Client: The target is staphylococcal superantigen-like 5 from Staphylococcus aureus: SEHKAKYENVTKDIFDLRDYYSGASKELKNVTGYRYSKGGKHYLIFDKNRKFTRVQIFGKDIERFKARKNPGLDIFVVKEAENRNGTVFSYGGVTKKNQDAYYDYINAPRFQIKRDEGDGIATYGRVHYIYKEEISLKELDFKLRQYLIQNFDLYKKFPKDSKIKVIMKDGGYYTFELNKKLQTNRMSDVIDGRNIEKIEANIR

The starting design is a 67-residue minibinder: MEKVDEYFVLDPLENGKLIQRITYVERKGSASKIYKNAKTGKIEVHPITKEQYEANKNFFIRLYFLR

How does it sit?

Consultant: Every structure and binding outcome here is computed, not measured. The binder's first strand pairs with the target's strand from Ile121 to Gly125 through backbone hydrogen bonds. Alongside, a binder helix lays Phe60, Ile61, Tyr64 and Phe65 over a patch around target Ala122, Tyr124 and Phe152.

Client: Binder Leu13, in a loop, touches target Asp119 and Gly120 and shares a backbone hydrogen bond with the former. Does p.Leu13Lys hurt binding?

Consultant: Yes, predicted binding is far worse. The candidate has no reliable placement on the target, so contacts cannot tell us why.

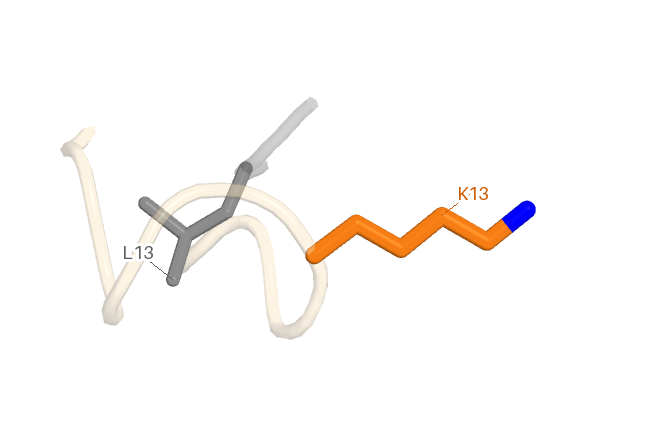
The site of p.Leu13Lys, with the old side chain gray and the new orange; target residues, blue in close-ups, are too distant to appear. These views use one predicted model apiece and draw its polar contacts as dashes; a bond that most other predictions lack is treated as absent in the text.

Client: Binder Leu10, on the first strand, grazes target Ile121. Is p.Leu10Met bad news?

Consultant: Neither good nor bad, as modelled. Methionine, also flexible and hydrophobic, grazes the same residue. The starting design remains the running best.

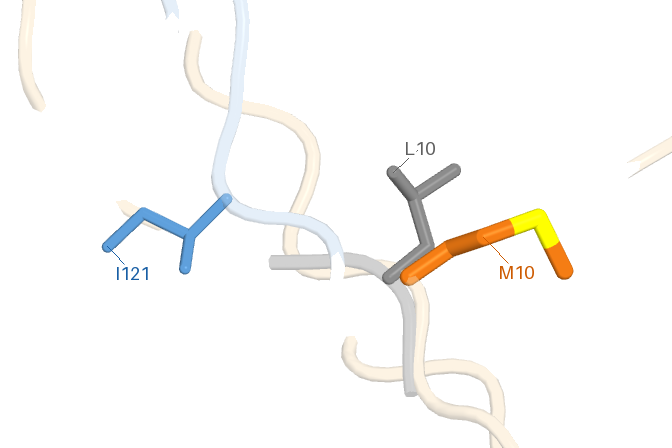
The substitution p.Leu10Met beside target Ile121.

Client: On that strand, binder Tyr7 hydrogen-bonds to target Gln112 and lies against target Gly125, pairing with its backbone. Should I expect p.Tyr7Ser to leave binding intact, or change it?

Consultant: Expect it to stay about intact. Serine gives up the other contacts but keeps the backbone bond, suggesting that the ring is dispensable here. The substitution is not kept.

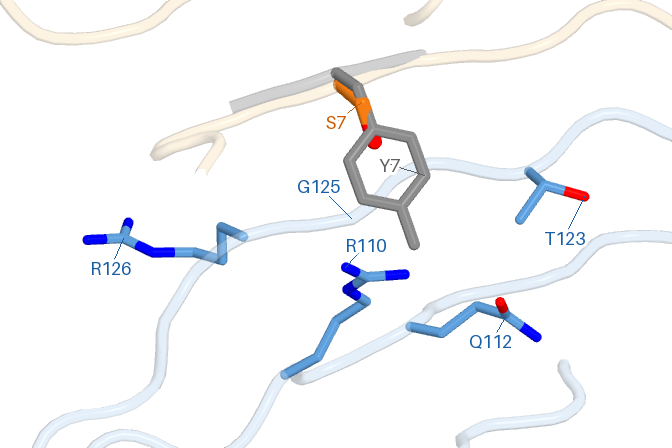
The substitution p.Tyr7Ser with target Arg110, Gln112 and Gly125.

Client: Binder Phe65, on the helix, nestles among target Ile113, Lys114, Arg115, Ala122 and Phe152. How would you describe the impact of p.Phe65Val?

Consultant: Strongly negative in the prediction, with no dependable bound arrangement. Valine is probably too short to fill the ring's space, and its branching suits helices poorly.

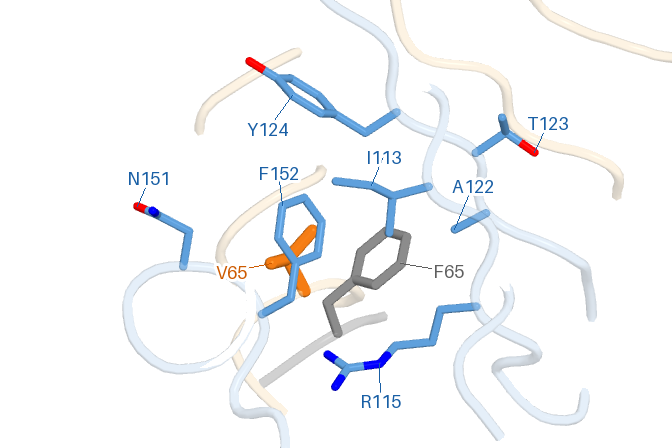
The substitution p.Phe65Val with target Ile113, Arg115, Ala122 and Phe152.

Client: The next candidate combines p.Glu6His, p.Tyr7His, p.Leu10Ala and p.Arg67Gln. On the binder's strand, Glu6 hydrogen-bonds to target Tyr124, while Tyr7 and Leu10 sit as described. Its terminal Arg67 touches target Lys156 and Lys157, close to like charges. Does this set hurt binding?

Consultant: Yes, predicted binding falls sharply, and the placement becomes uncertain. No single substitution can be blamed.

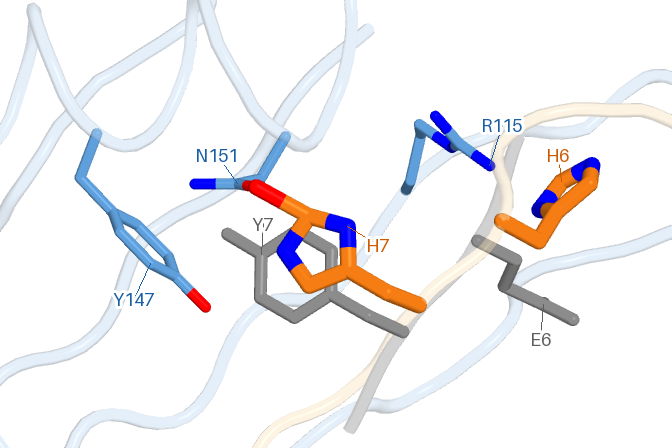
The substitutions p.Tyr7His and p.Glu6His with target Arg115, Tyr147 and Asn151.

Client: Binder Val9 pairs its strand backbone with target Thr123. Is p.Val9Leu bad news?

Consultant: Yes, very bad news for modelled binding, with no convincing fit. Leucine's longer hydrophobic side chain may be hard to accommodate, though no contact establishes that.

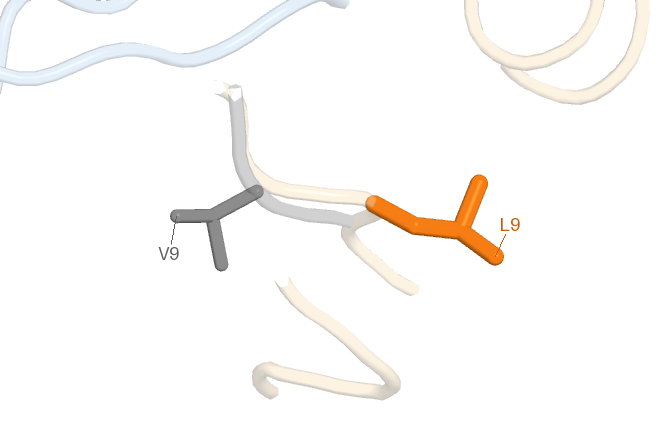
The site of p.Val9Leu, with no target residue near enough to draw.

Client: Back to binder Leu10 and its slight contact with target Ile121. Should p.Leu10Phe leave binding intact, or change it?

Consultant: Change it, much for the worse, according to the prediction. There is no trustworthy pose to explain why, and the starting design is still the running best.

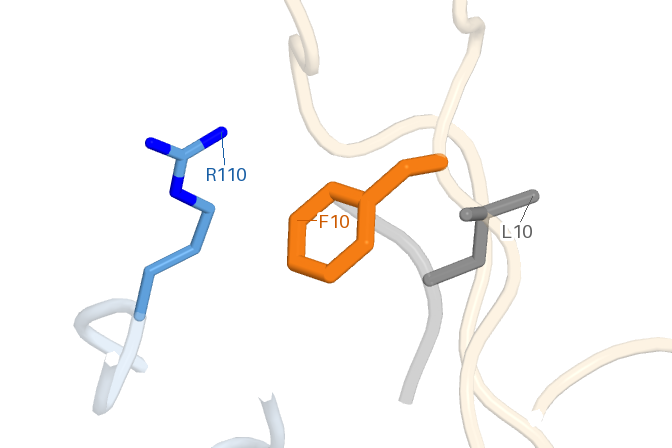
The substitution p.Leu10Phe with target Arg110.

Client: What is the impact of p.Val9Asn, at the binder position paired with target Thr123?

Consultant: Positive, as computed, and this candidate becomes the running best. The backbone bond stays, and binder Leu10 now rests against target Ala122. A compact polar side chain may suit this spot, though asparagine itself adds no contact.

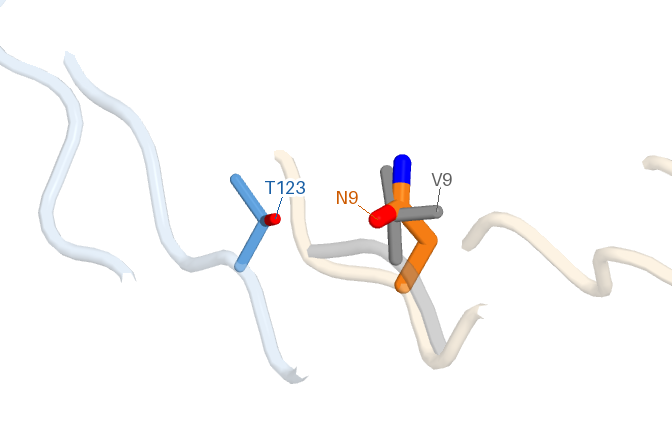
The substitution p.Val9Asn opposite target Thr123.

Client: On that background come p.Asn9Ser, p.Asp11Gln, p.Leu13Lys and p.Leu18Ile. The first three positions share backbone bonds with target Thr123, Ile121 and Asp119, respectively; binder Leu18, in a loop, has no lasting contact. Does this combination hurt binding?

Consultant: No, it is predicted to help, and all four enter the running best. The backbone bonds persist. Binder Lys13 forms a salt bridge with target Asp116 and a hydrogen bond to the backbone of target Glu117, while binder Lys13 and Ile18 both meet target Ile121.

A positive charge plausibly suits this acidic turn. Yet the same lysine alone does far worse in the starting design, so any benefit seems to depend on its neighbours.

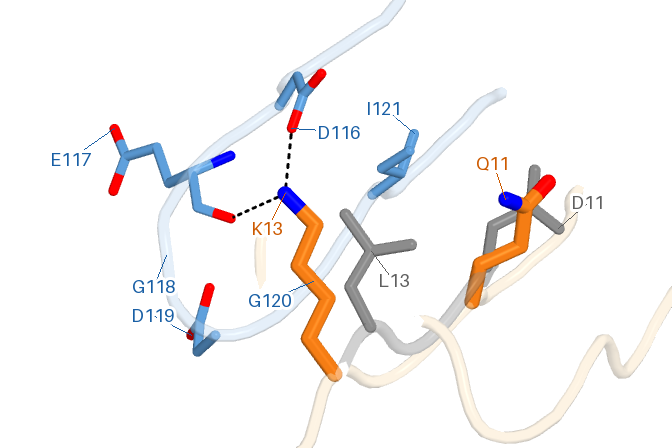
The substitutions p.Leu13Lys and p.Asp11Gln along target Asp116 to Ile121.

Client: Next are p.Glu2Tyr, p.Tyr7Asn, p.Lys13Thr and p.Phe65Arg. In the binder, loop residue Glu2 brushes target Arg110, Tyr7 contacts target Arg110, Gln112 and Gly125, Lys13 holds the acidic turn, and Phe65 sits against target Ile113 and Phe152. Is this bad news?

Consultant: Yes, predicted binding is far poorer, with no settled pose. Losing the salt bridge and putting a charge in the ring's place are plausible causes, but this candidate cannot separate them.

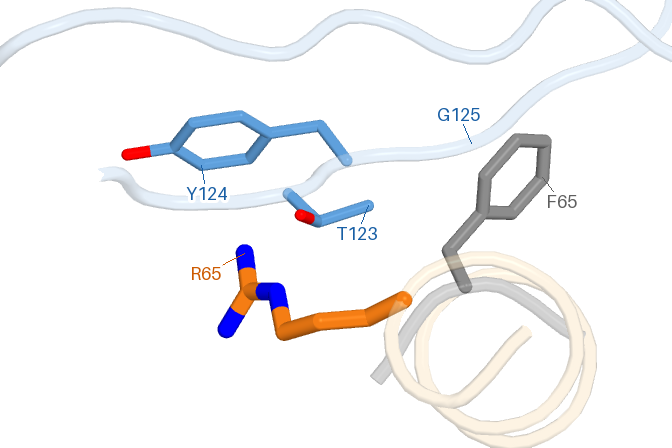
The substitution p.Phe65Arg with target Thr123, Tyr124 and Gly125.

Client: Binder Gln20, in a loop, makes no consistent target contact. Should I expect p.Gln20Gly to change binding?

Consultant: Expect it to stay much the same. Glycine also makes no steady contact, and small shifts elsewhere bring no clear gain. The running best keeps glutamine.

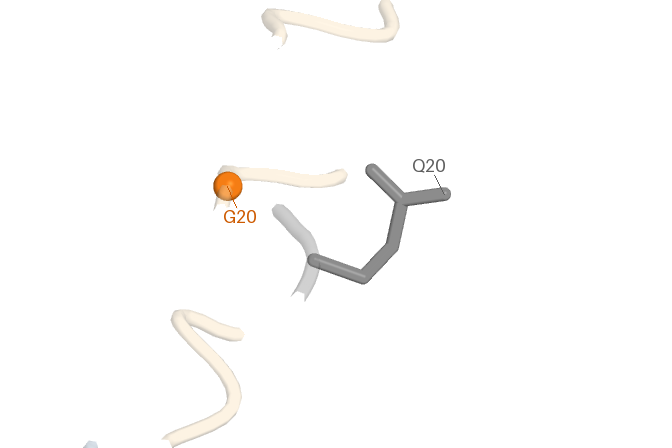
The site of p.Gln20Gly, with no target residue near enough to draw.

Client: Binder Ser30, on the third strand, also lacks a regular target partner. How would you describe the impact of p.Ser30Thr?

Consultant: Negligible, as modelled, probably because this conservative substitution stays outside the interface. It is not carried forward.

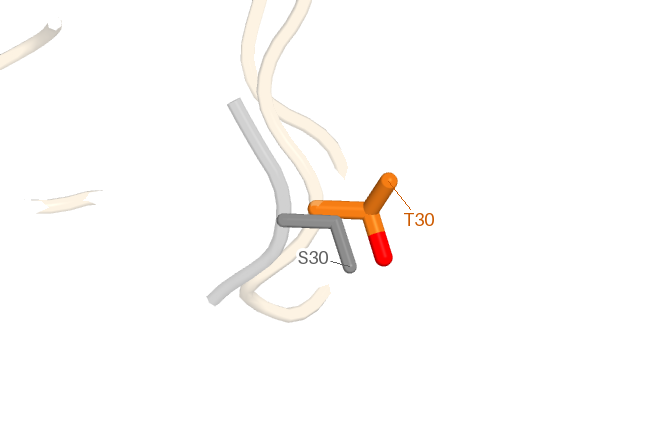
The site of p.Ser30Thr, with no target residue close enough to show.

Client: Now take p.Ser9Lys, p.Ile61Leu, p.Phe65Leu and p.Leu66Lys. Binder Ser9 pairs with target Thr123. Binder Ile61, Phe65 and Leu66 all touch target Phe152, with Leu66, just past the helix, also reaching target Asp153. Do these hurt binding?

Consultant: Yes, predicted binding is worse, and the running best stands. Binder Lys9 and Leu61 retain their predecessors' contacts. However, binder Leu65 no longer reaches target Ile113, Lys114 or Arg115, and binder Lys66 loses target Phe152. Thinner hydrophobic packing is a likely cause, though no substitution is isolated.

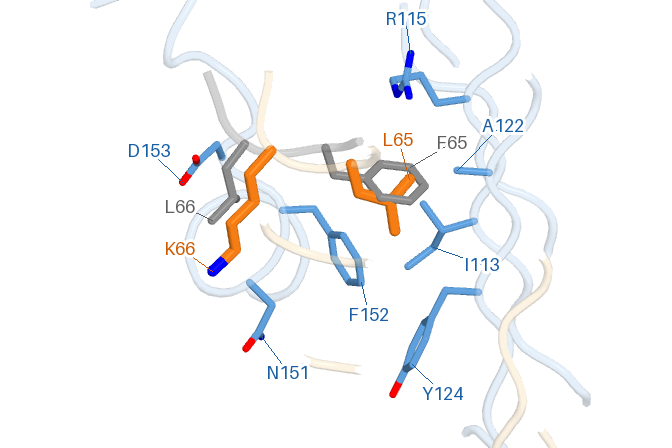
The substitutions p.Phe65Leu and p.Leu66Lys with target Ile113, Arg115, Ala122, Phe152 and Asp153.

Client: Binder Leu10 still only skims target Ile121. Is p.Leu10Trp bad news?

Consultant: No, it is good news for predicted binding, and it joins the running best. Tryptophan spreads across target Asp119, Gly120, Ile121 and Ala122, probably covering surface that leucine leaves open. Size alone is no explanation, since phenylalanine does far worse in the starting design. Ring shape or the changed neighbours could account for the difference.

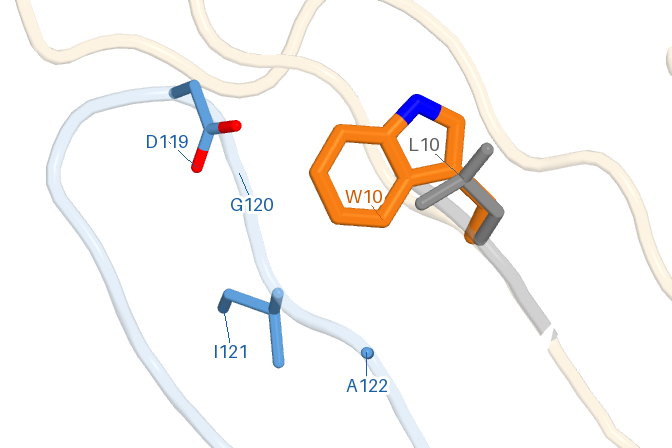
The substitution p.Leu10Trp with target Asp119, Gly120, Ile121 and Ala122.

Client: Which design is best overall?

Consultant: The candidate carrying p.Val9Ser, p.Leu10Trp, p.Asp11Gln, p.Leu13Lys and p.Leu18Ile: MEKVDEYFSWQPKENGKIIQRITYVERKGSASKIYKNAKTGKIEVHPITKEQYEANKNFFIRLYFLR

Its predicted binding is far better than the starting design's, and its interface is modelled with confidence.

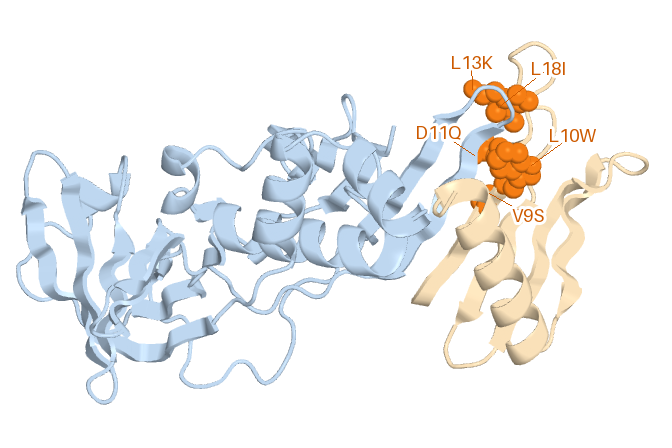
The final complex, with the target pale blue, the binder pale orange and side chains that differ from the start as orange spheres.

Client: What does this target want from a binder?

Consultant: The predictions favor backbone pairing from binder positions 7, 9, 11 and 13 to target Gly125, Thr123, Ile121 and Asp119. In the binder, position 7 tolerates serine, while position 9 does well with a compact polar residue and badly with leucine.

Near the target's acidic turn, they favor binder Trp10 for packing and Lys13 for a salt bridge, in the company of Ser9, Gln11 and Ile18. That setting seems to matter, so avoid assuming that the lysine works alone or that any aromatic ring will do.

On the helix side, they favor keeping binder Phe65 against target Ile113, Ala122 and Phe152, flanked by the binder's hydrophobic Ile61 and Leu66. Avoid shrinking that phenylalanine or replacing it with a charge: every candidate lacking it is predicted to bind worse, although only valine is examined alone.